The target is a helix-turn-helix domain-containing protein from Actinomycetes.

Target sequence, possibly one domain of the protein: MNPDAERFTTLTLDEVAALPAVVDLMTAARALGIGRTTAYGLARNDDFPCPLLRVGGEYRVPTTGLLRALGIDPSIR

Starting nanobody binder, numbered sequentially along the chain: EVQLLESGGGEVQPGGSLRLSCAASGFTVDSYDMHWYRQAPGKQREWVSTIRREGFIVYASSVKGRFTISRDNAKNTLYLQMSSLRAEDTAVYYCAKNDGGDDIDDDNLYWGQGTLVTVKP

Folding the sequences together gives this model.
Amino acid sequence: MNPDAERFTTLTLDEVAALPAVVDLMTAARALGIGRTTAYGLARNDDFPCPLLRVGGEYRVPTTGLLRALGIDPSIR
Amino acid sequence: EVQLLESGGGEVQPGGSLRLSCAASGFTVDSYDMHWYRQAPGKQREWVSTIRREGFIVYASSVKGRFTISRDNAKNTLYLQMSSLRAEDTAVYYCAKNDGGDDIDDDNLYWGQGTLVTVKP
């Protein structure tokens, strides 16, 4: 169990709209409403709902793609 | 008491369509994030799609364009319309509900019993 469990809460609509241009995988998971195991499994299996970048062994998620996957117009930022 | 009852599974030819239903009781489907997962024999349970309580819909990339999640609040029912089915879609499909907080912990989901979808080779 992650001792910082409250870091893994869903994001509200307003929080999703305010995301920076690139986020880490867990922030993307919070926007999608899915947990850590599900998110990392999707990333490993190339099944994540939007494009991912791999930078130095870390997943980075462009917010434009994340918003499109959620059906949110990225220009509202 | 929370209950989730899946139905609509069956055998289908490749390219075929099925509509899965998940009748919910003990809560209202539009008040919680609702999910479909699936588990093929010998494999781990895999996420398929989510409809967030706000109405946002997302799909695993492997099913996007072929599957449509929806809900009918009057019938308190979650649906998964599946089309262009392939052999790799063969699995037991599960409806799932988040616990009532904003905590997204995969271990705190409520699950139905599952409905089997078999896509014949």

All structures and effects on binding are a computational model's estimates, presumably reasonable but not measured.

The first round changes Asp102 to Ser in the binder's CDR3, a mutation predicted to spare affinity for the target. Serine gives up the aspartate's packing against target Thr9 but keeps the main-chain hydrogen bond to Thr10, which needs no particular side chain. The starting design remains the reference, the best design so far, on which each new substitution is made and judged.

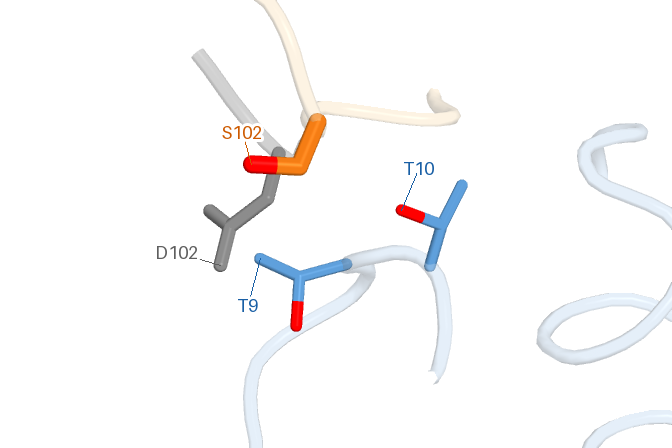
Asp102 to Ser beside target Thr9 and Thr10, with the old side chain gray, the new one orange and target residues blue. The close-ups each come from a single predicted structure, whose polar contacts are dashed; the text goes by what most predictions agree on, which may be fewer bonds.

The Arg52 to Tyr variant, altered in CDR2, is predicted to lose much of its affinity. Arginine lies against target Thr10 and hydrogen-bonds to the backbone of Leu11 and Ala31. With tyrosine, the binder cannot be placed reliably on the target. A rigid ring probably cannot replace a flexible side chain that offers several hydrogen-bond donors.

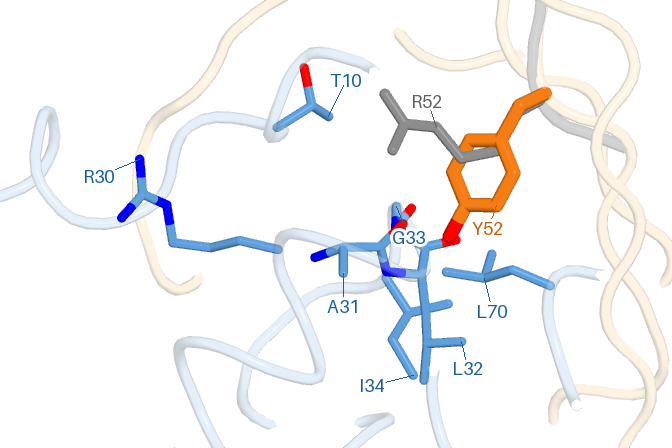
Arg52 to Tyr, overlaid on the reference pose, near target Thr10, Ala31 and Leu32.

For this binder, Ile104 to Val in CDR3 is modelled as binding-neutral. Valine retains the main-chain bond to target Phe8 and the packing with Phe8, Thr10, Gly33 and Ile34. It no longer reaches Thr9 or Arg30, but new packing and a backbone bond with Gly35 may compensate. Isoleucine stays.

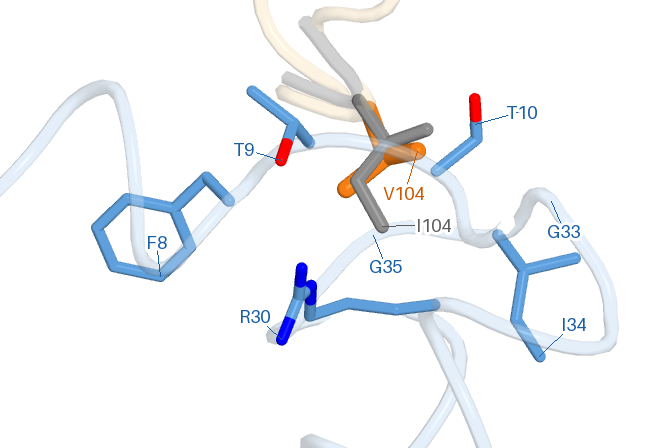
Ile104 to Val among target Phe8, Thr10, Gly33, Ile34 and Gly35.

The Glu54 to Arg mutation in CDR2 is expected to compromise affinity. Glutamate only grazes target Leu11 and Thr12, and arginine finds no lasting partner. Binder Ser61 also loses its hydrogen bond to the backbone of target Asp46. The charge reversal may be unfavorable, but these contacts do not establish a cause.

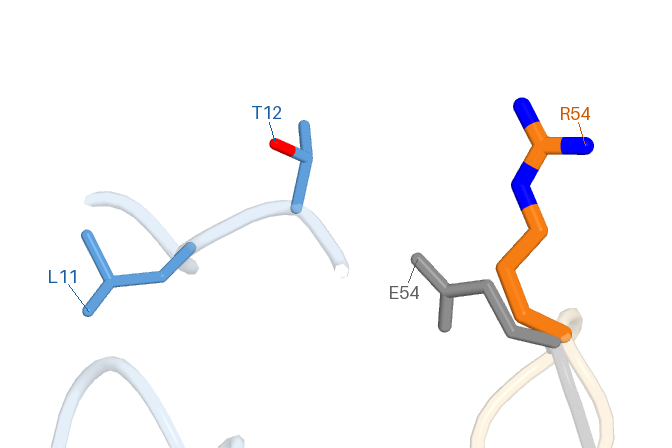
Glu54 to Arg beside target Leu11 and Thr12.

The Ile57 to Thr variant, also in CDR2, gains predicted affinity and becomes the reference. Both residues merely brush target Ala69 and Leu70, but the neighboring binder Val58 now packs against Ala69, which may reflect better seating of this strand. The gain comes although binder Glu46 approaches the like-charged target Asp47 and the Ser61 bond is lost again, so losing that bond is unlikely to explain the previous round by itself.

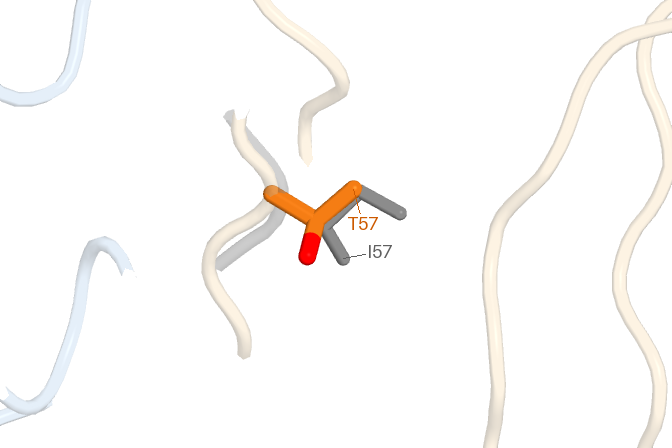
Ile57 to Thr, with no target residue near enough to draw.

Val58 to Leu in CDR2 greatly hinders modelled binding. Valine fits against a nonpolar patch formed by target Leu32, Pro49 and Ala69, whereas leucine keeps Leu32 and Ala69 but misses Pro49. Binder Asp106 also loses a hydrogen bond to the backbone of target Gly35. Since both side chains are hydrophobic, the likely problem is leucine's length and different branching.

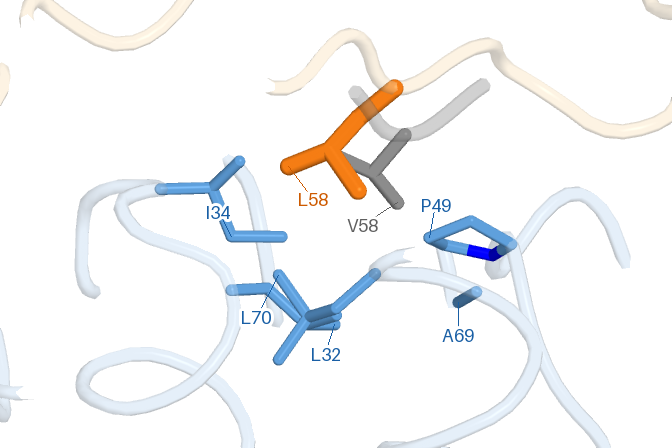
Val58 to Leu near target Leu32, Pro49 and Ala69.

The Asp102 to Gly mutation is computed to spare affinity. Packing with target Thr9 and the backbone bond to Thr10 give way to glancing contact with Phe8 and Thr9. Even the bond that serine preserved therefore appears dispensable. The reference is unchanged.

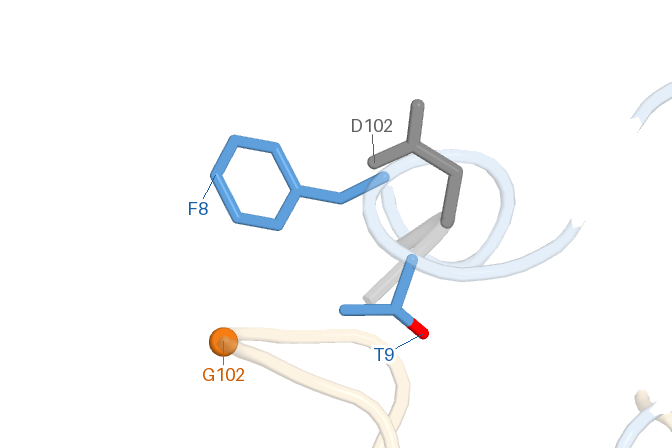
Asp102 to Gly near target Phe8 and Thr9, with the reference overlaid on the new pose.

The Val58 to Phe variant suffers a large predicted loss of affinity. The ring contacts target Leu32 and Ala69 and trades Pro49 for Leu70. Together with the leucine result, this suggests that the patch suits a compact side chain and that extra bulk disturbs the fit.

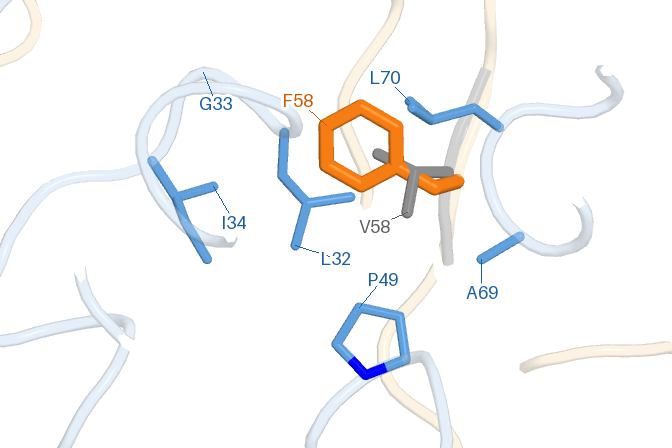
Val58 to Phe near target Leu32, Pro49, Ala69 and Leu70.

For this binder, Tyr59 to Leu in CDR2 is predicted to be binding-neutral. Either residue has only marginal contact with target Pro49, so removing the ring costs little interface. A salt bridge appears between binder Asp103 and target Arg7 without an evident net benefit, and the substitution is not kept.

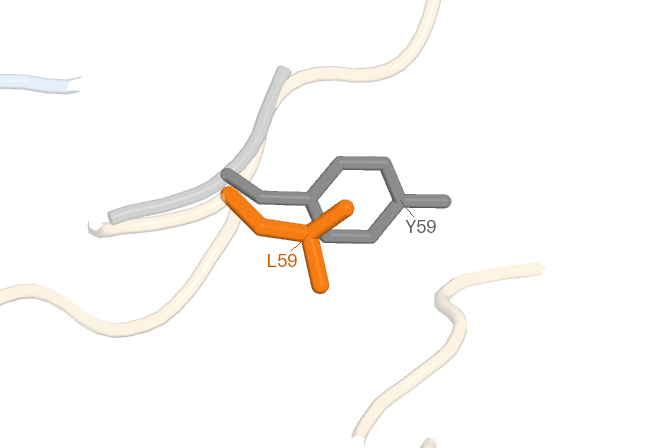
Tyr59 to Leu, with no target residue within drawing range.

The Arg52 to Thr mutation severely compromises computed affinity. The reference's arginine bonds to the backbone of target Leu11 and Ala31, while the threonine variant yields no trustworthy pose. Threonine is probably too short to bridge these two segments. Neither a small nor a large hydroxyl-bearing residue stands in for arginine.

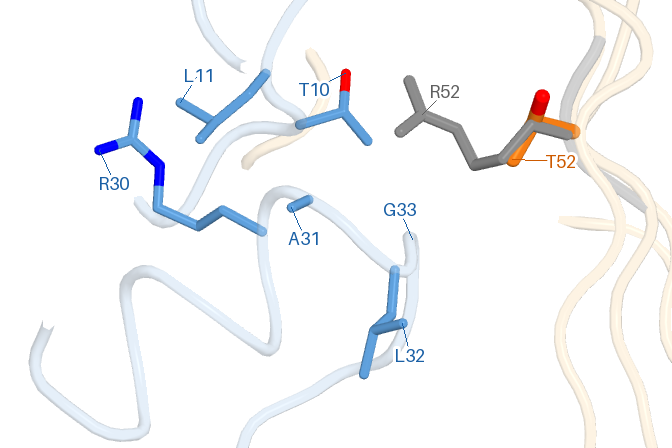
Arg52 to Thr, overlaid on the reference pose, near target Thr10, Leu11 and Ala31.

The Gly101 to Pro variant in CDR3 is predicted to gain affinity and becomes the reference, with Thr57 retained. Neither residue makes sustained contact with the target. Elsewhere, binder Arg52 regains its packing against target Thr10, and binder Ser61 its bond to the backbone of target Asp46. Proline restricts the backbone and may hold the loop in a favorable shape.

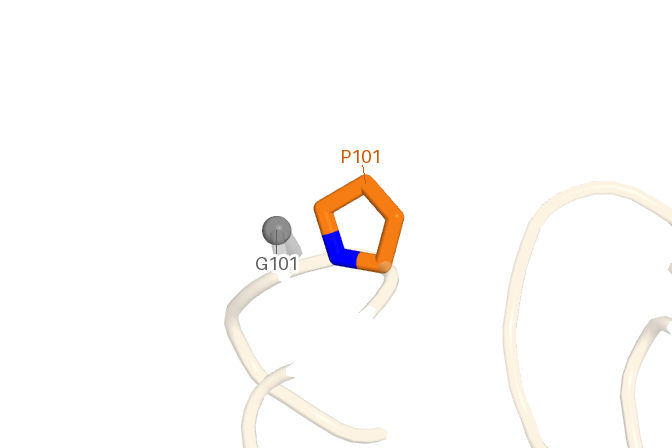
Gly101 to Pro, with no target residue close enough to show.

Ile104 to Leu is binding-neutral in the model and is not carried forward. Leucine preserves the backbone bond to target Phe8 and the packing with Phe8, Thr9, Thr10, Arg30 and Gly33. It adds Ile34, while binder Arg52 stops packing against target Thr10. This site seems more tolerant of aliphatic shape than the one around binder Val58.

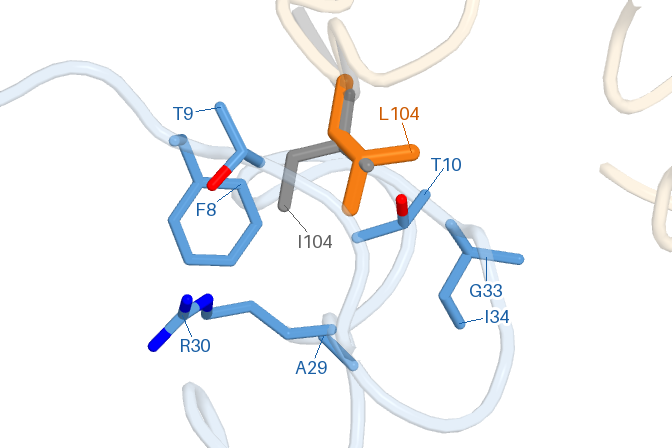
Ile104 to Leu among target Phe8, Thr9, Thr10, Arg30, Gly33 and Ile34.

The Asp106 to Gly mutation in CDR3 is predicted to compromise affinity heavily. Aspartate rests against target Gly35 and Thr37 and hydrogen-bonds to both the backbone and the side chain of Thr38. Glycine maintains none of this. These residues lie at the start of a target helix, where exposed backbone NH groups typically welcome a carboxylate, which plausibly explains the large penalty.

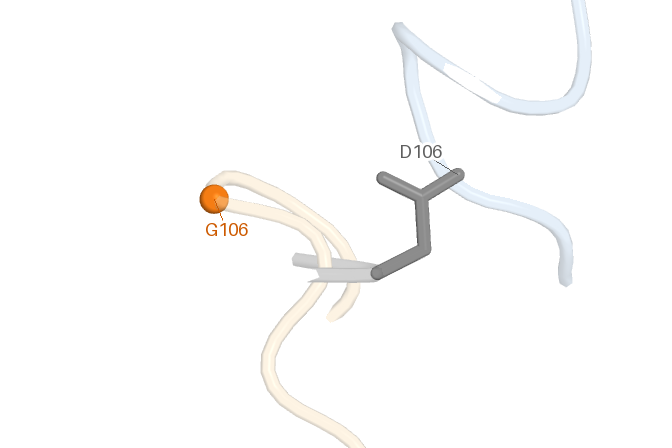
Asp106 to Gly, with the reference overlaid on the new pose and no target residue near enough to draw.

The Tyr59 to Phe variant is expected to keep its affinity. Phenylalanine skims target Pro49 just as tyrosine does. Given the similar outcome with leucine, neither the hydroxyl nor the ring seems important, and tyrosine remains in the reference.

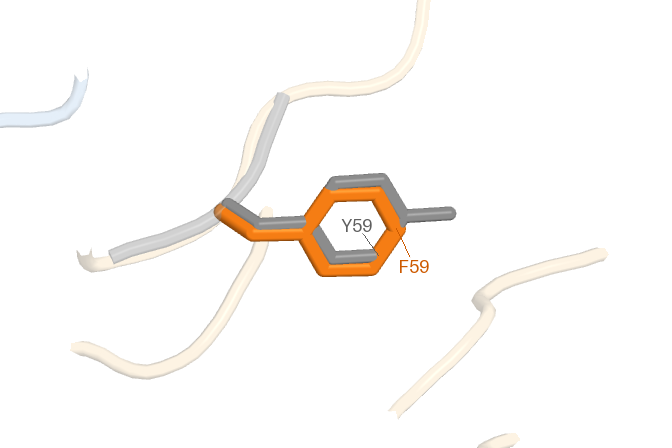
Tyr59 to Phe, with no target residue in drawing range.

For this binder, Asp33 to Asn in CDR1 helps predicted binding, and it joins Thr57 and Pro101 in the reference. Aspartate lightly touches target Thr10 and Gly33, and asparagine only Thr10. Binder Arg52 now also packs against target Leu32 and Gly33, and binder Ile104 adds a backbone bond to target Gly35, although binder Asp102 loses its packing with target Thr9. Removing the charge at nearly constant size may let the surrounding loops settle closer.

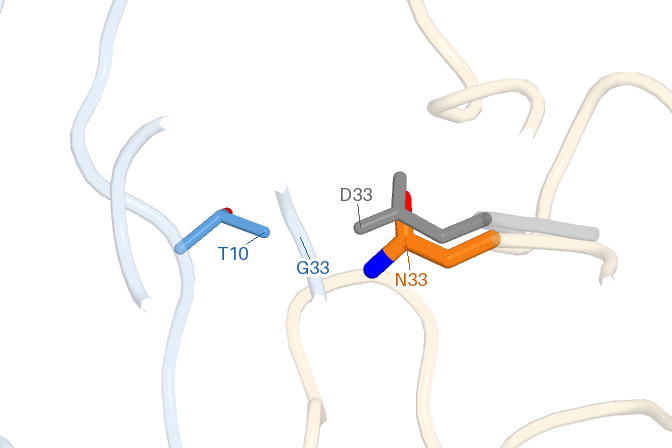
Asp33 to Asn on the binder, beside target Thr10 and Gly33.

The Asp102 to Tyr mutation spares modelled affinity and is not adopted. Tyrosine keeps the main-chain bond to target Thr10 and restores packing with Thr9. Gaining that packing appears to matter as little as losing it did with serine.

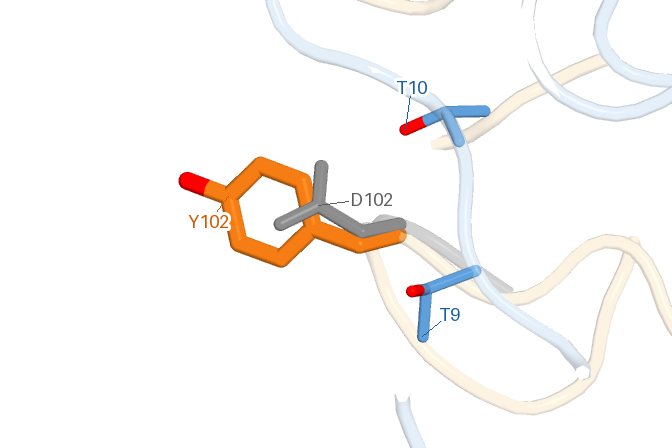
Asp102 to Tyr beside target Thr9 and Thr10.

The Asp105 to Leu variant in CDR3 keeps its predicted affinity, leaving the reference as it is. Aspartate leans on target Phe8, whereas leucine, though hydrophobic, forms no stable contact. The interaction probably contributes little.

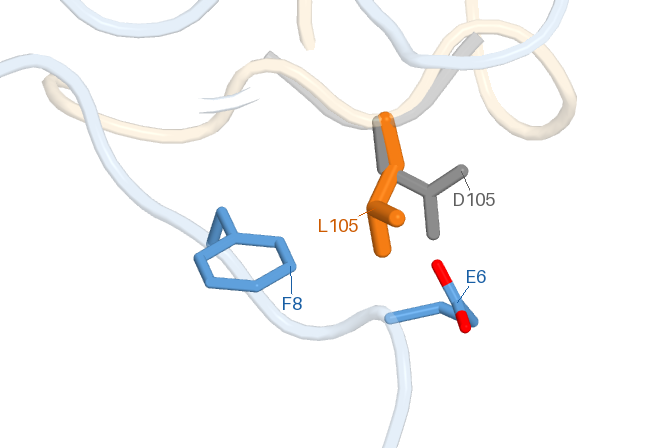
Asp105 to Leu near target Glu6 and Phe8.

Asp99 to Pro in CDR3 is computed to be binding-neutral and is set aside. Neither residue engages the target consistently, and binder Asp105 loses its apparently expendable packing with target Phe8. The benefit of proline at position 101 thus does not extend to this nearby site.

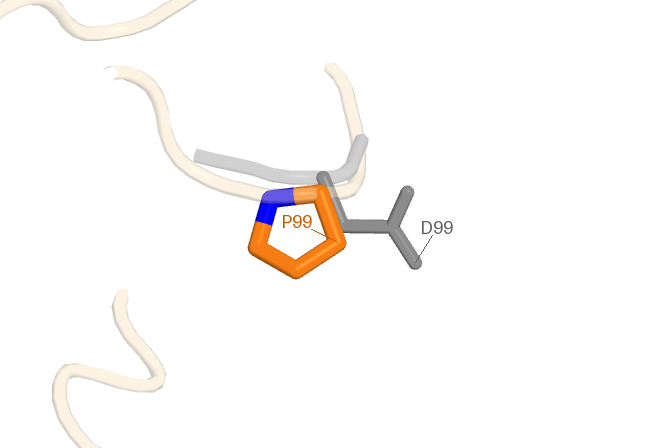
Asp99 to Pro, with no target residue near enough to show.

The Asp99 to Glu mutation is likewise predicted to spare affinity. The longer acid still finds no steady partner, and binder Asp105 again parts from target Phe8 without evident cost. The reference stands.

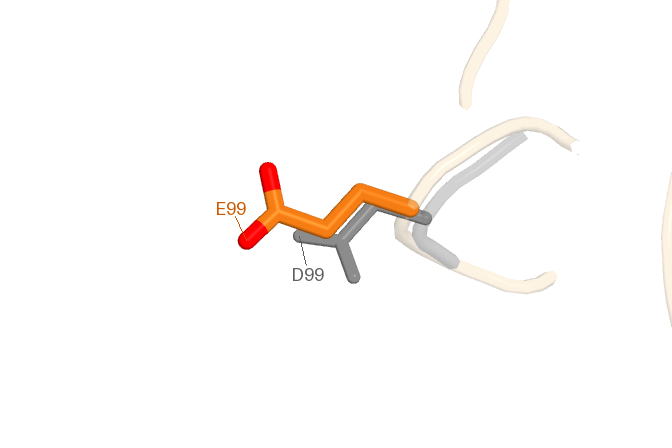
Asp99 to Glu, with no target residue close enough to draw.

The best design overall combines Asp33 to Asn, Ile57 to Thr and Gly101 to Pro. It is predicted to bind far better than the start, and its interface is modelled with confidence.

Final sequence: EVQLLESGGGEVQPGGSLRLSCAASGFTVDSYNMHWYRQAPGKQREWVSTIRREGFTVYASSVKGRFTISRDNAKNTLYLQMSSLRAEDTAVYYCAKNDGPDDIDDDNLYWGQGTLVTVKP

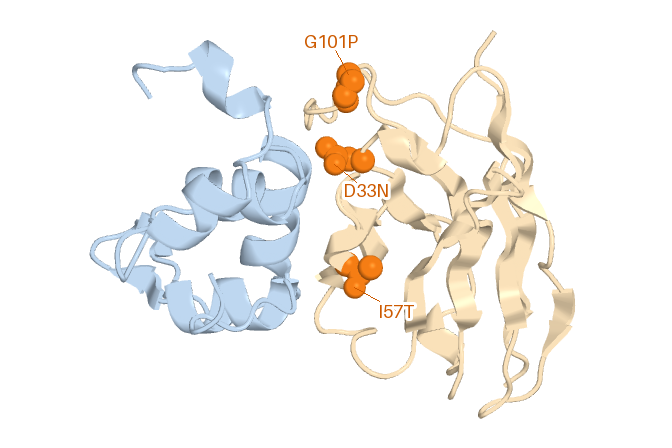
The final complex, with the target pale blue, the binder pale orange and the side chains that differ from the start as orange spheres.

Against this target, the predictions favor three binder side chains above all. Arg52 supplies a long hydrogen-bond donor that links the backbone of target Leu11 and Ala31. Val58 places a compact hydrophobic group against target Leu32 and its nonpolar surroundings. Asp106 presents a carboxylate to the start of the target helix at Thr37 and Thr38. Binder position 104 also packs broadly, between the target segments around Phe8 and Gly33, and accepts isoleucine, valine or leucine. In the binder's framework, Trp47 covers target Ile34, Thr38, Leu42 and Pro49, Tyr37 bonds to target Thr38, and Ser61 and Ser62 bond to target Asp47, although no round tests these positions.

Around this core, the predictions favor Asn33, Thr57 and Pro101 in the binder, which have little or no target contact and probably act through other residues. Positions 59, 99, 102 and 105 tolerate the substitutions tried without benefiting from them. The changes to avoid, by the same predictions, are replacing Arg52, enlarging Val58, removing the Asp106 side chain and, less severely, placing arginine at position 54.